Researcher: The target is a phage protein from Myxococcaceae, possibly just one domain of it.

Target sequence: MSLKDRLSKSKHKLIEQVTIDGERINLCRPTNPERLAVLDAAREAGEIGEDNKPLTNEGGLRLIARVVAAVAYDPETGERVFNPTDSADIETVYRAPWLEDVSKPAIAALHPNLEEVRGNS

Starting minibinder: GPAEEFEELAERLREALEDEDSDPEEEEEIRSEMLDVFLEELKEGIFGNEEFKDLFAEFVEFFFFF

The predicted pose of the binder on its target:
């Protein structure tokens, strides 16, 4: 297996594991394209404008739900739990009673870690 | 107010990001405080508030890009 093949199979970096309703969920840093896709989906759905301002109160909260979907991984399978561009999955997360509990660590996981990118730790 | 608090934290973060000797743990603490202010305002101040809309756009800038 070539180096290209091995790097192409790299897993997302685990930032933090949380427990939601007794379930363990891994919060992993998205790639840059995945992070940008969250913004594009929110703009396409009318949640935020081109200036990244929320178009409605609901739109701002739906962007937060998309962030959660973008970072939440199943620790047993290593797969994403929700699809951040699928409207049904976003509706599930947006309406979830646990959304507020995961919002801060999810946003922290979303953020590109410049310290690690720069190699200084 | 909350927008002023967020902006003060944003200025501190900009200064830390420009300082090559900056402590990464301090940057994370500033971001944690910014998130606390942002999420509290999200609960309280979204409806019709121009100041919150500016704060939200700044949140996107600092947490998606920087």
């Amino acid at each position: 297996m070539s180096l290209k093949d091995r790097l192409s199979k790299s897993k997302h970096k685990l930032i933090e594991q949380v427990t939601i309703d007794g379930e363990r969920i891994n919060l992993c840093r998205p790639t840059n394209p995945e992070r940008l896709a969250v913004l594009d989906a929110a703009r396409e759905a009318g949640e935020i404008g081109e200036d990244n301002k929320p178009l409605t109160n609901e739109g701002g909260l739906r962007l937060i739900a998309r962030v959660v979907a973008a970072v939440a991984y199943d620790p047993e399978t290593g797969e994403r739990v929700f699809n951040p561009t699928d409207s049904a999955d976003i509706e599930t997360v947006y309406r979830a009673p646990w959304l507020e509990d995961v919002s801060k660590p999810a946003i922290a996981a979303l953020h590109p870690n410049l310290e690690e990118v720069r190699g200084n730790s | 107010g909350p927008a002023e608090e967020f902006e003060e934290l944003a200025e501190r973060l900009r200064e830390a990001l420009e300082d090559e000797d900056s402590d990464p743990e301090e940057e994370e603490e500033i971001r944690s405080e910014m998130l606390d202010v942002f999420l509290e305002e999200l609960k309280e101040g979204i409806f019709g508030n121009e100041e919150f809309k500016d704060l939200f756009a700044e949140f996107v800038e600092f947490f998606f890009f920087f």

What does the site look like?

Modeller: Target helices supply hydrophobic residues such as Leu39, Leu63, Ile64 and Ile107, along with charged ones such as Lys104. Target loops contribute Asn52 through Asn57, and His111. All structures and binding effects here are predicted by computation, not measured at the bench.

Researcher: The starting design is our incumbent, the best so far. The first mutant combines Glu20Pro, in a loop with no lasting target contact, and Lys53Gln, where the third helix meets target Lys53 and Pro54. How does it fare?

Modeller: It ranks worse. Pro20 makes no contact, while Gln53 keeps both neighbours and adds a hydrogen bond to the backbone of target Pro54. These contacts don't explain the decline.

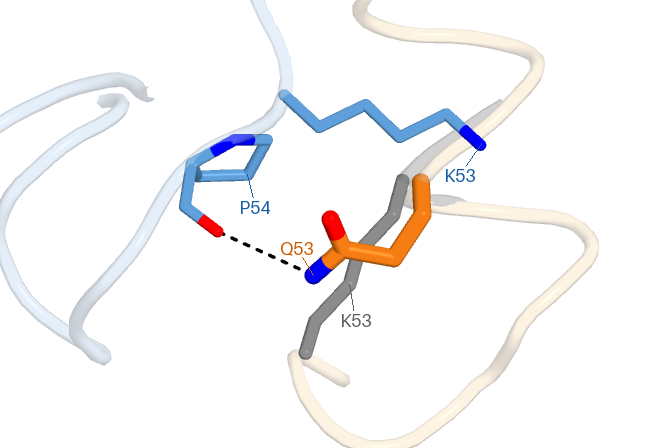
Lys53Gln beside target Lys53 and Pro54, with the old side chain gray, the new one orange and target residues blue. Each close-up shows one of several predicted models, with close polar atoms joined by dashes; the text counts only contacts that most of the models share.

Researcher: What about Leu35Ile with Phe47Val? Leu35, in the second helix, rests against target Lys104 and Ile107, and loop residue Phe47 against target Asn57.

Modeller: Predicted binding is improved, making this the incumbent. Ile35 keeps those partners and adds target Ala108, while Val47 has no consistent contact here. The binder loses its hydrogen bonds to target His111, but its Phe38 and Phe52 reach target Ile107 and Pro54. Snugger hydrophobic packing may be responsible, though neither replacement can be credited alone.

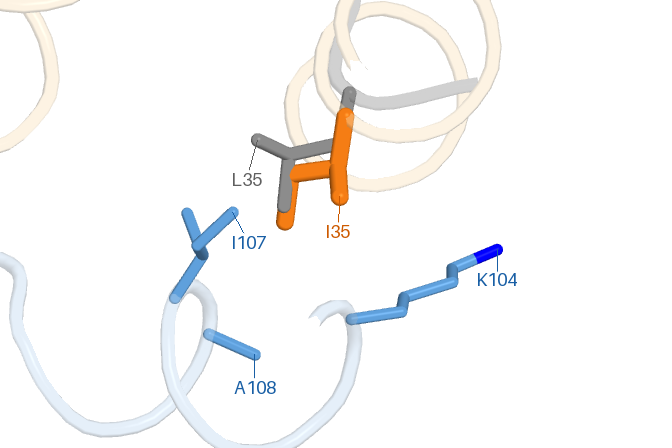
Leu35Ile with target Lys104, Ile107 and Ala108.

Researcher: Take Phe59Glu and Phe64Asn, both in the third helix. Phe59 covers target Ile64 and Ile107. Phe64 sits among target Arg35, Val38, Leu39, Leu63, Val67 and Leu110.

Modeller: That mutant ranks far worse, and its placement on the target is too uncertain to describe. Burying a carboxylate and an amide against oily side chains would probably cost them their water without supplying new partners.

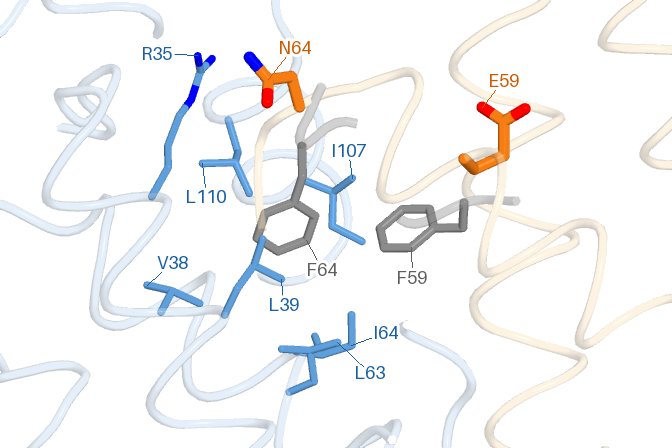
Phe64Asn and Phe59Glu with target Arg35, Val38, Leu39, Leu63, Ile64, Ile107 and Leu110.

Researcher: And Leu39Ile with Phe63Gly? The binder's Leu39, in the second helix, lies along target Ser103, Lys104 and Ile107. Phe63, in the third, also touches target Ile107.

Modeller: Predicted binding is sharply reduced, and no reliable arrangement of the complex emerges. Glycine removes a ring from the hydrophobic face and tends to loosen helices, so it is a plausible cause, but Ile39 could contribute.

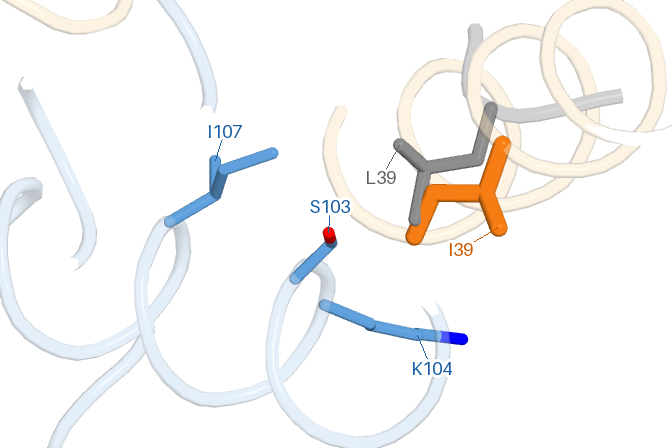
Leu39Ile with target Ser103, Lys104 and Ile107.

Researcher: How about Arg31Leu and Phe65Ile? Arg31, in the second helix, leans on target His111. Phe65, at the end of the third, meets target Leu36 and Leu39.

Modeller: Predicted binding is essentially unchanged, so the incumbent stays. Leu31 still meets target His111, while Ile65 only grazes target Leu39 and Asn52. Small gains elsewhere, such as binder Val47 reaching target Pro54, may offset the lighter contact.

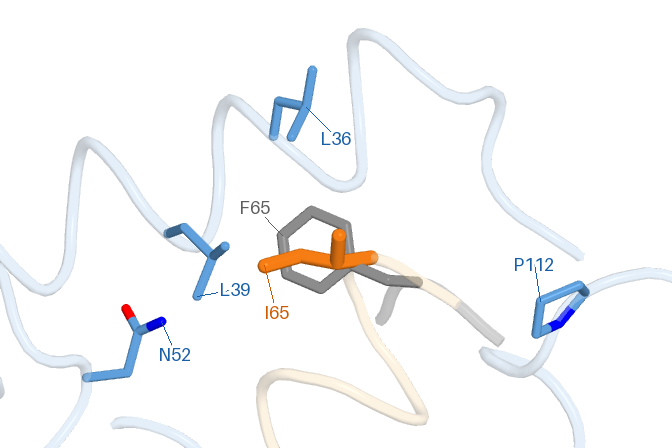
Phe65Ile with target Leu36, Leu39, Asn52 and Pro112.

Researcher: Consider Val37Ile with Asp54Gln. Val37, in the second helix, has no regular target partner. Asp54, in the third, forms a salt bridge with target Lys53.

Modeller: This ranks better and becomes the incumbent. Ile37 stays out of contact and Gln54 only brushes target Lys53, but binder Glu50 takes over the salt bridge, and Phe63 reaches target His111. The charge pairing thus survives, and both new residues generally suit helices better than the old ones, which might help.

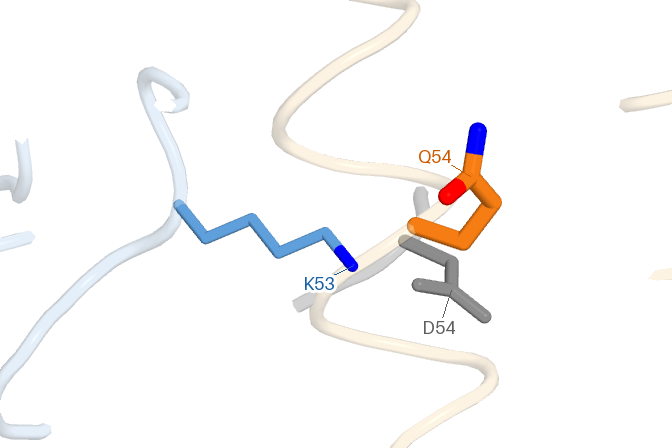
Asp54Gln beside target Lys53.

Researcher: Suppose Lys53Gln returns, now with Pro24Glu. Binder Lys53 still touches target Lys53 and Pro54, while Pro24, early in the second helix, has no persistent contact.

Modeller: The ranking is about level, and the incumbent is kept. Glu24 finds no partner. Gln53 again hydrogen-bonds to the backbone of target Pro54, but binder Glu50 loses its salt bridge, and Phe38 and Leu42 lose hydrophobic contacts. That hydrogen bond has brought no net gain in either pairing.

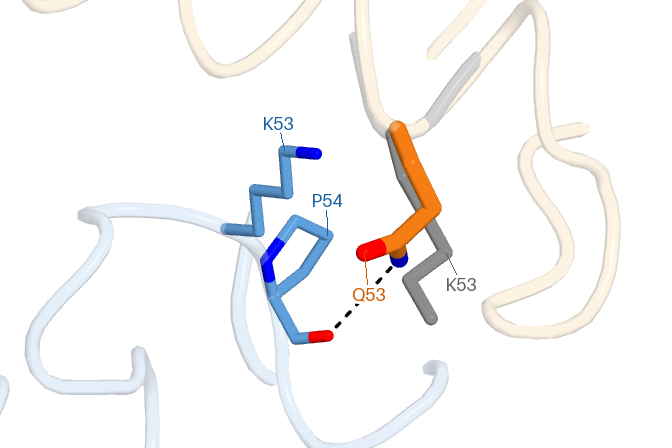
Lys53Gln with target Lys53 and Pro54.

Researcher: What happens with Ile35Ala and Val47Gln? Ile35 touches target Lys104, Ile107 and Ala108. In the incumbent, Val47 lies against target Pro54, Thr56 and Asn57, with a backbone hydrogen bond to the last.

Modeller: Predicted binding is reduced. Ala35 reaches only target Lys104, and Gln47 retains just the backbone bond. Both positions give up close packing, suggesting that a branched hydrophobic side chain matters at one or both.

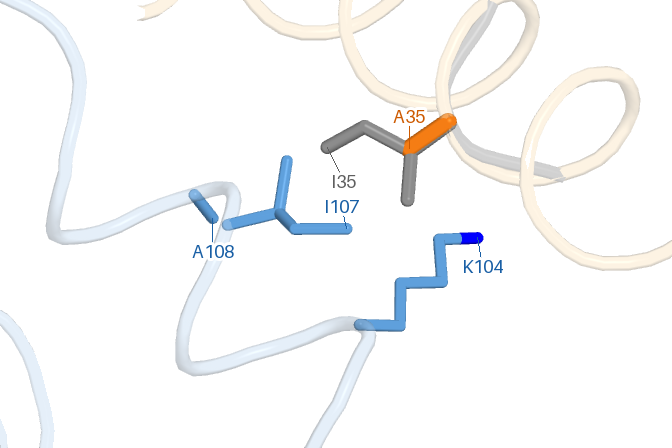
Ile35Ala with target Lys104, Ile107 and Ala108.

Researcher: Then Glu27Ile with Phe66Leu? Glu27, in the second helix, now has no stable contact, and the terminal Phe66 skims target Pro112 and Leu114.

Modeller: There is no appreciable change in rank, so neither is carried forward. Ile27 remains unengaged and Leu66 lightly touches target His111. Binder Arg31 trades packing for hydrogen bonds to the backbone of target Ala108 and His111. Both replaced positions seem peripheral.

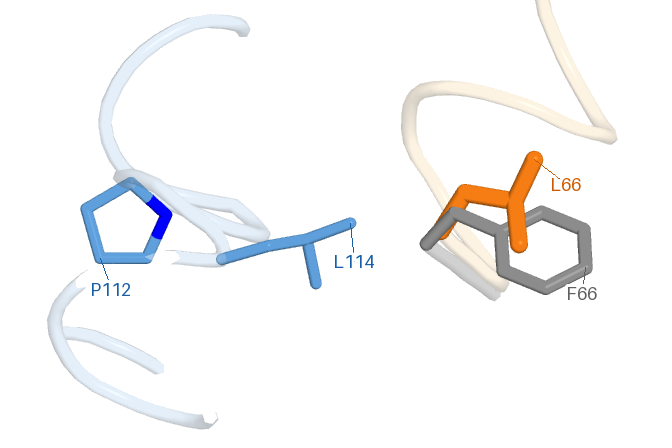
Phe66Leu with target Pro112 and Leu114.

Researcher: What of Leu42Ala and Phe56Trp? Leu42, in the second helix, contacts target Gly60, Leu61 and Ile64. Phe56, in the third, nestles among target Ile48, Pro54, Gly60 and Leu63.

Modeller: The pair ranks much worse. Ala42 hardly reaches target Leu61 and Ile64, and Trp56, though larger, loses target Ile48. Binder Phe59 also leaves target Ile64. Alanine probably opens a gap, and tryptophan may fit the neighbouring space poorly.

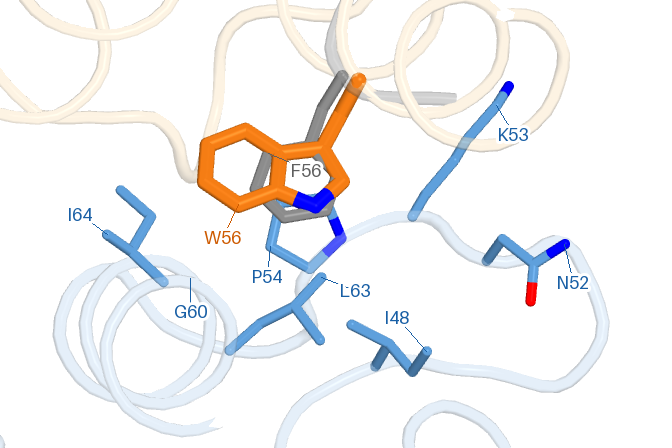
Phe56Trp with target Ile48, Pro54, Gly60 and Leu63 among the surrounding residues.

Researcher: And Val60Gly with Phe65Tyr? In the third helix, Val60 touches target Leu39 and Asn52, and Phe65 touches target Leu36 and Leu39.

Modeller: Here predicted binding is greatly reduced. Gly60 loses both partners. Tyr65 keeps target Leu39 and hydrogen-bonds to target Asn52, but gives up target Leu36, and binder Glu50's salt bridge disappears. Since isoleucine was tolerated at position 65, I suspect the cavity and flexibility left by glycine, without clearing tyrosine.

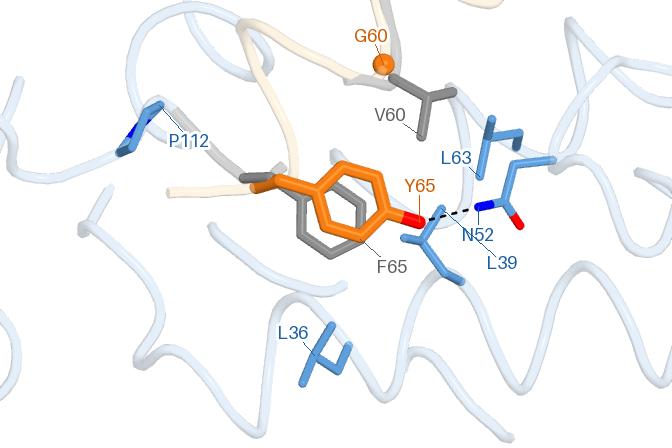
Phe65Tyr and Val60Gly with target Leu36, Leu39, Asn52, Leu63 and Pro112.

Researcher: Take Glu20Pro again, this time with Ile46Asn. Both are loop positions, with Glu20 just brushing target Asn120 and Ile46 just brushing target Asn57.

Modeller: Predicted binding is improved, and the mutant takes over as incumbent. Pro20 has no lasting contact, Asn46 still only grazes target Asn57, and binder Leu42 loses target Ile64, so the contacts offer no explanation. Loop shape might matter, but Glu20Pro also appeared in a mutant that ranked worse, so proline is no assured benefit.

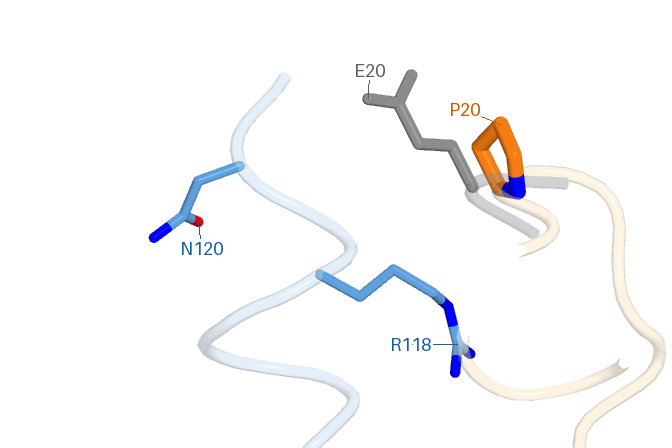
Glu20Pro with target Arg118 and Asn120.

Researcher: How does Val47Gln do with Phe56Ala? Val47 now runs along target Pro54 through Asn57, with its backbone hydrogen bond. Phe56 still meets target Ile48, Pro54, Gly60 and Leu63.

Modeller: It ranks far below the incumbent. Gln47 holds only target Asn57, Ala56 holds only target Pro54, and binder Lys53 and Val60 lose contacts too. The grip on this target loop seems to need hydrophobic bulk. Both mutants altering Phe56 fare badly, though each carries another replacement.

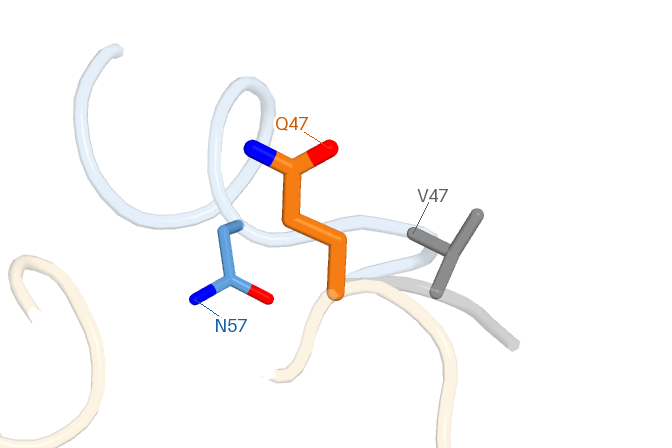
Val47Gln beside target Asn57, with the old binder laid onto the new pose.

Researcher: What about Leu39Tyr with Phe66Leu? Binder Leu39 lies against target Ser103, Lys104 and Ile107, while Phe66 has only a faint contact with target Pro112.

Modeller: Predicted binding is effectively unchanged, and the incumbent stands. Tyr39 leaves target Ile107 but adds target Leu61 and Glu100, and hydrogen-bonds to target Ser103. Leu66 stays marginal, and binder Ser32 loses its hydrogen bond to target Lys104. This partly polar patch appears to accommodate a larger side chain without rewarding it.

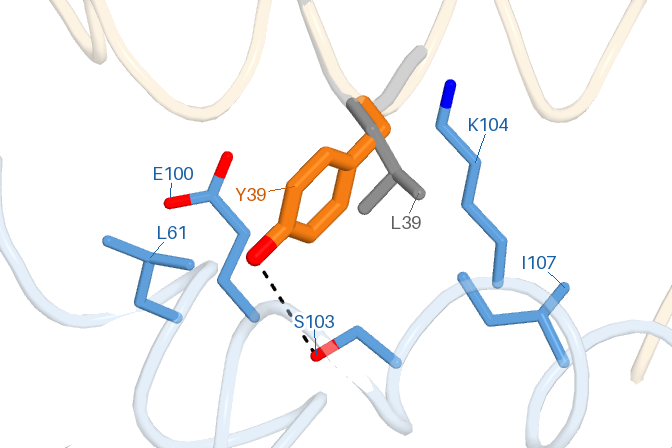
Leu39Tyr with target Leu61, Glu100, Ser103, Lys104 and Ile107.

Researcher: Consider Val47Ile and Phe63Val. Val47 follows target Pro54 through Asn57, and Phe63 rests on target Ile107.

Modeller: This one ranks worse. Ile47 preserves all of valine's contacts, whereas Val63 shifts to target Leu110. Binder Phe64 loses target Leu63 and Val67, and Val60 loses target Leu39. That points toward position 63, whose ring may help seat the helix, and fits the earlier mutant with glycine there.

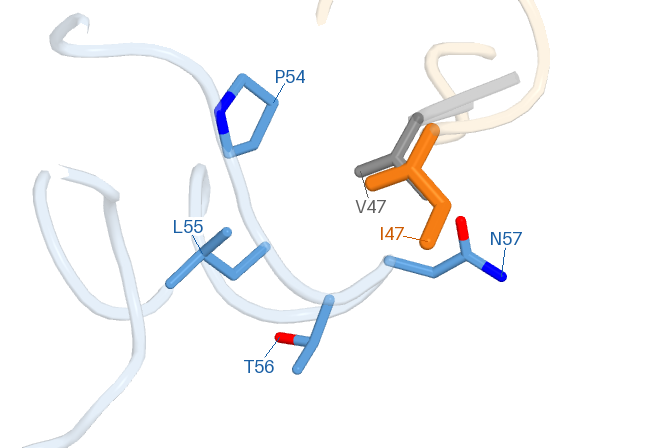
Val47Ile with target Pro54, Leu55, Thr56 and Asn57.

Researcher: And Arg31His with Phe64Val? Arg31 lies against target His111, and Phe64 occupies the pocket of target Arg35, Val38, Leu39, Leu63, Val67 and Leu110.

Modeller: Predicted binding is heavily reduced. His31 touches target Ala108 and hydrogen-bonds to the backbone of target His111. Val64 makes a backbone hydrogen bond to target Arg35, but of the hydrophobic lining it reaches only Leu39. An underfilled pocket is the likely problem, consistent with the asparagine mutant, although His31 may share the blame.

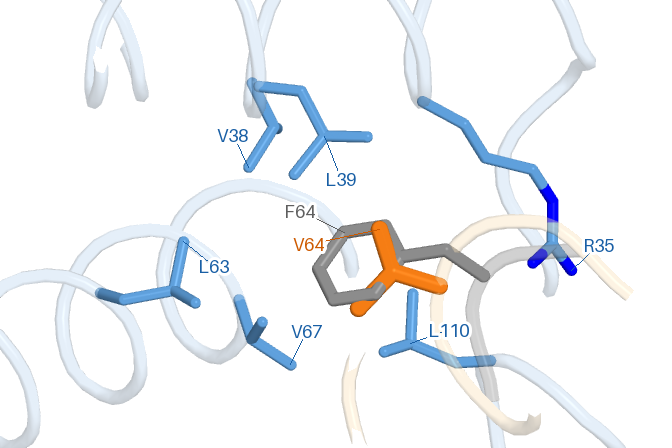
Phe64Val with target Arg35, Val38, Leu39, Leu63, Val67 and Leu110.

Researcher: How about Arg31Tyr with Ser32Gln? Arg31 meets target His111, and its helix neighbour Ser32 hydrogen-bonds to target Lys104.

Modeller: The mutant ranks much worse. Tyr31 touches target Ala108, His111 and Leu114 and hydrogen-bonds to the backbone of the first two, while Gln32 touches target Lys104 without bonding. Serine's bond was lost earlier with no penalty, so the contacts don't account for this drop. Added bulk may be awkward here.

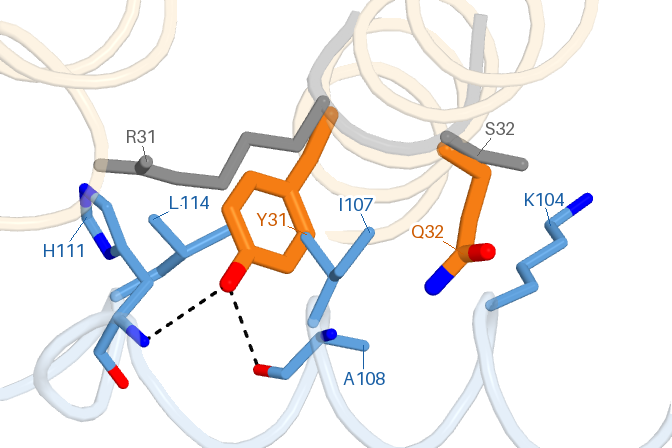
Arg31Tyr and Ser32Gln with target Lys104, Ile107, Ala108, His111 and Leu114.

Researcher: Which design is best overall?

Modeller: The incumbent carrying Glu20Pro, Leu35Ile, Val37Ile, Ile46Asn, Phe47Val and Asp54Gln. It ranks far better than the start, and its interface is predicted with confidence.

Its sequence: GPAEEFEELAERLREALEDPDSDPEEEEEIRSEMIDIFLEELKEGNVGNEEFKQLFAEFVEFFFFF

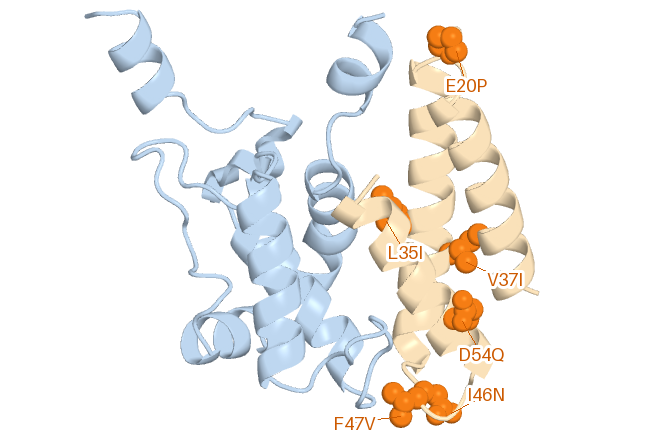
The final complex, with the target pale blue, the binder pale orange and side chains that differ from the start as orange spheres.

Researcher: So what does this target want from a binder?

Modeller: The predictions favor a well-filled hydrophobic face, though paired replacements leave individual contributions uncertain. Binder Phe64 fills the pocket around target Leu39 and Leu63, Phe56 sits by target Pro54 and Gly60, and Phe59 and Phe63 cover target Ile107. Aliphatic side chains complete the face: Ile35 by target Ala108, Leu42 by target Leu61, Val60 by target Leu39, and Val47 along the target loop.

At the rim, the favored design pairs its Asp36 with target Lys104 and its Glu50 with target Lys53. Binder positions 27, 65 and 66 allow some variation, and position 39 accepts leucine or tyrosine. The predictions argue against shrinking the central side chains, making them polar or putting glycine in the third helix. They also suggest caution with tryptophan at binder position 56 and rings at 31, and with giving up packing to gain a hydrogen bond.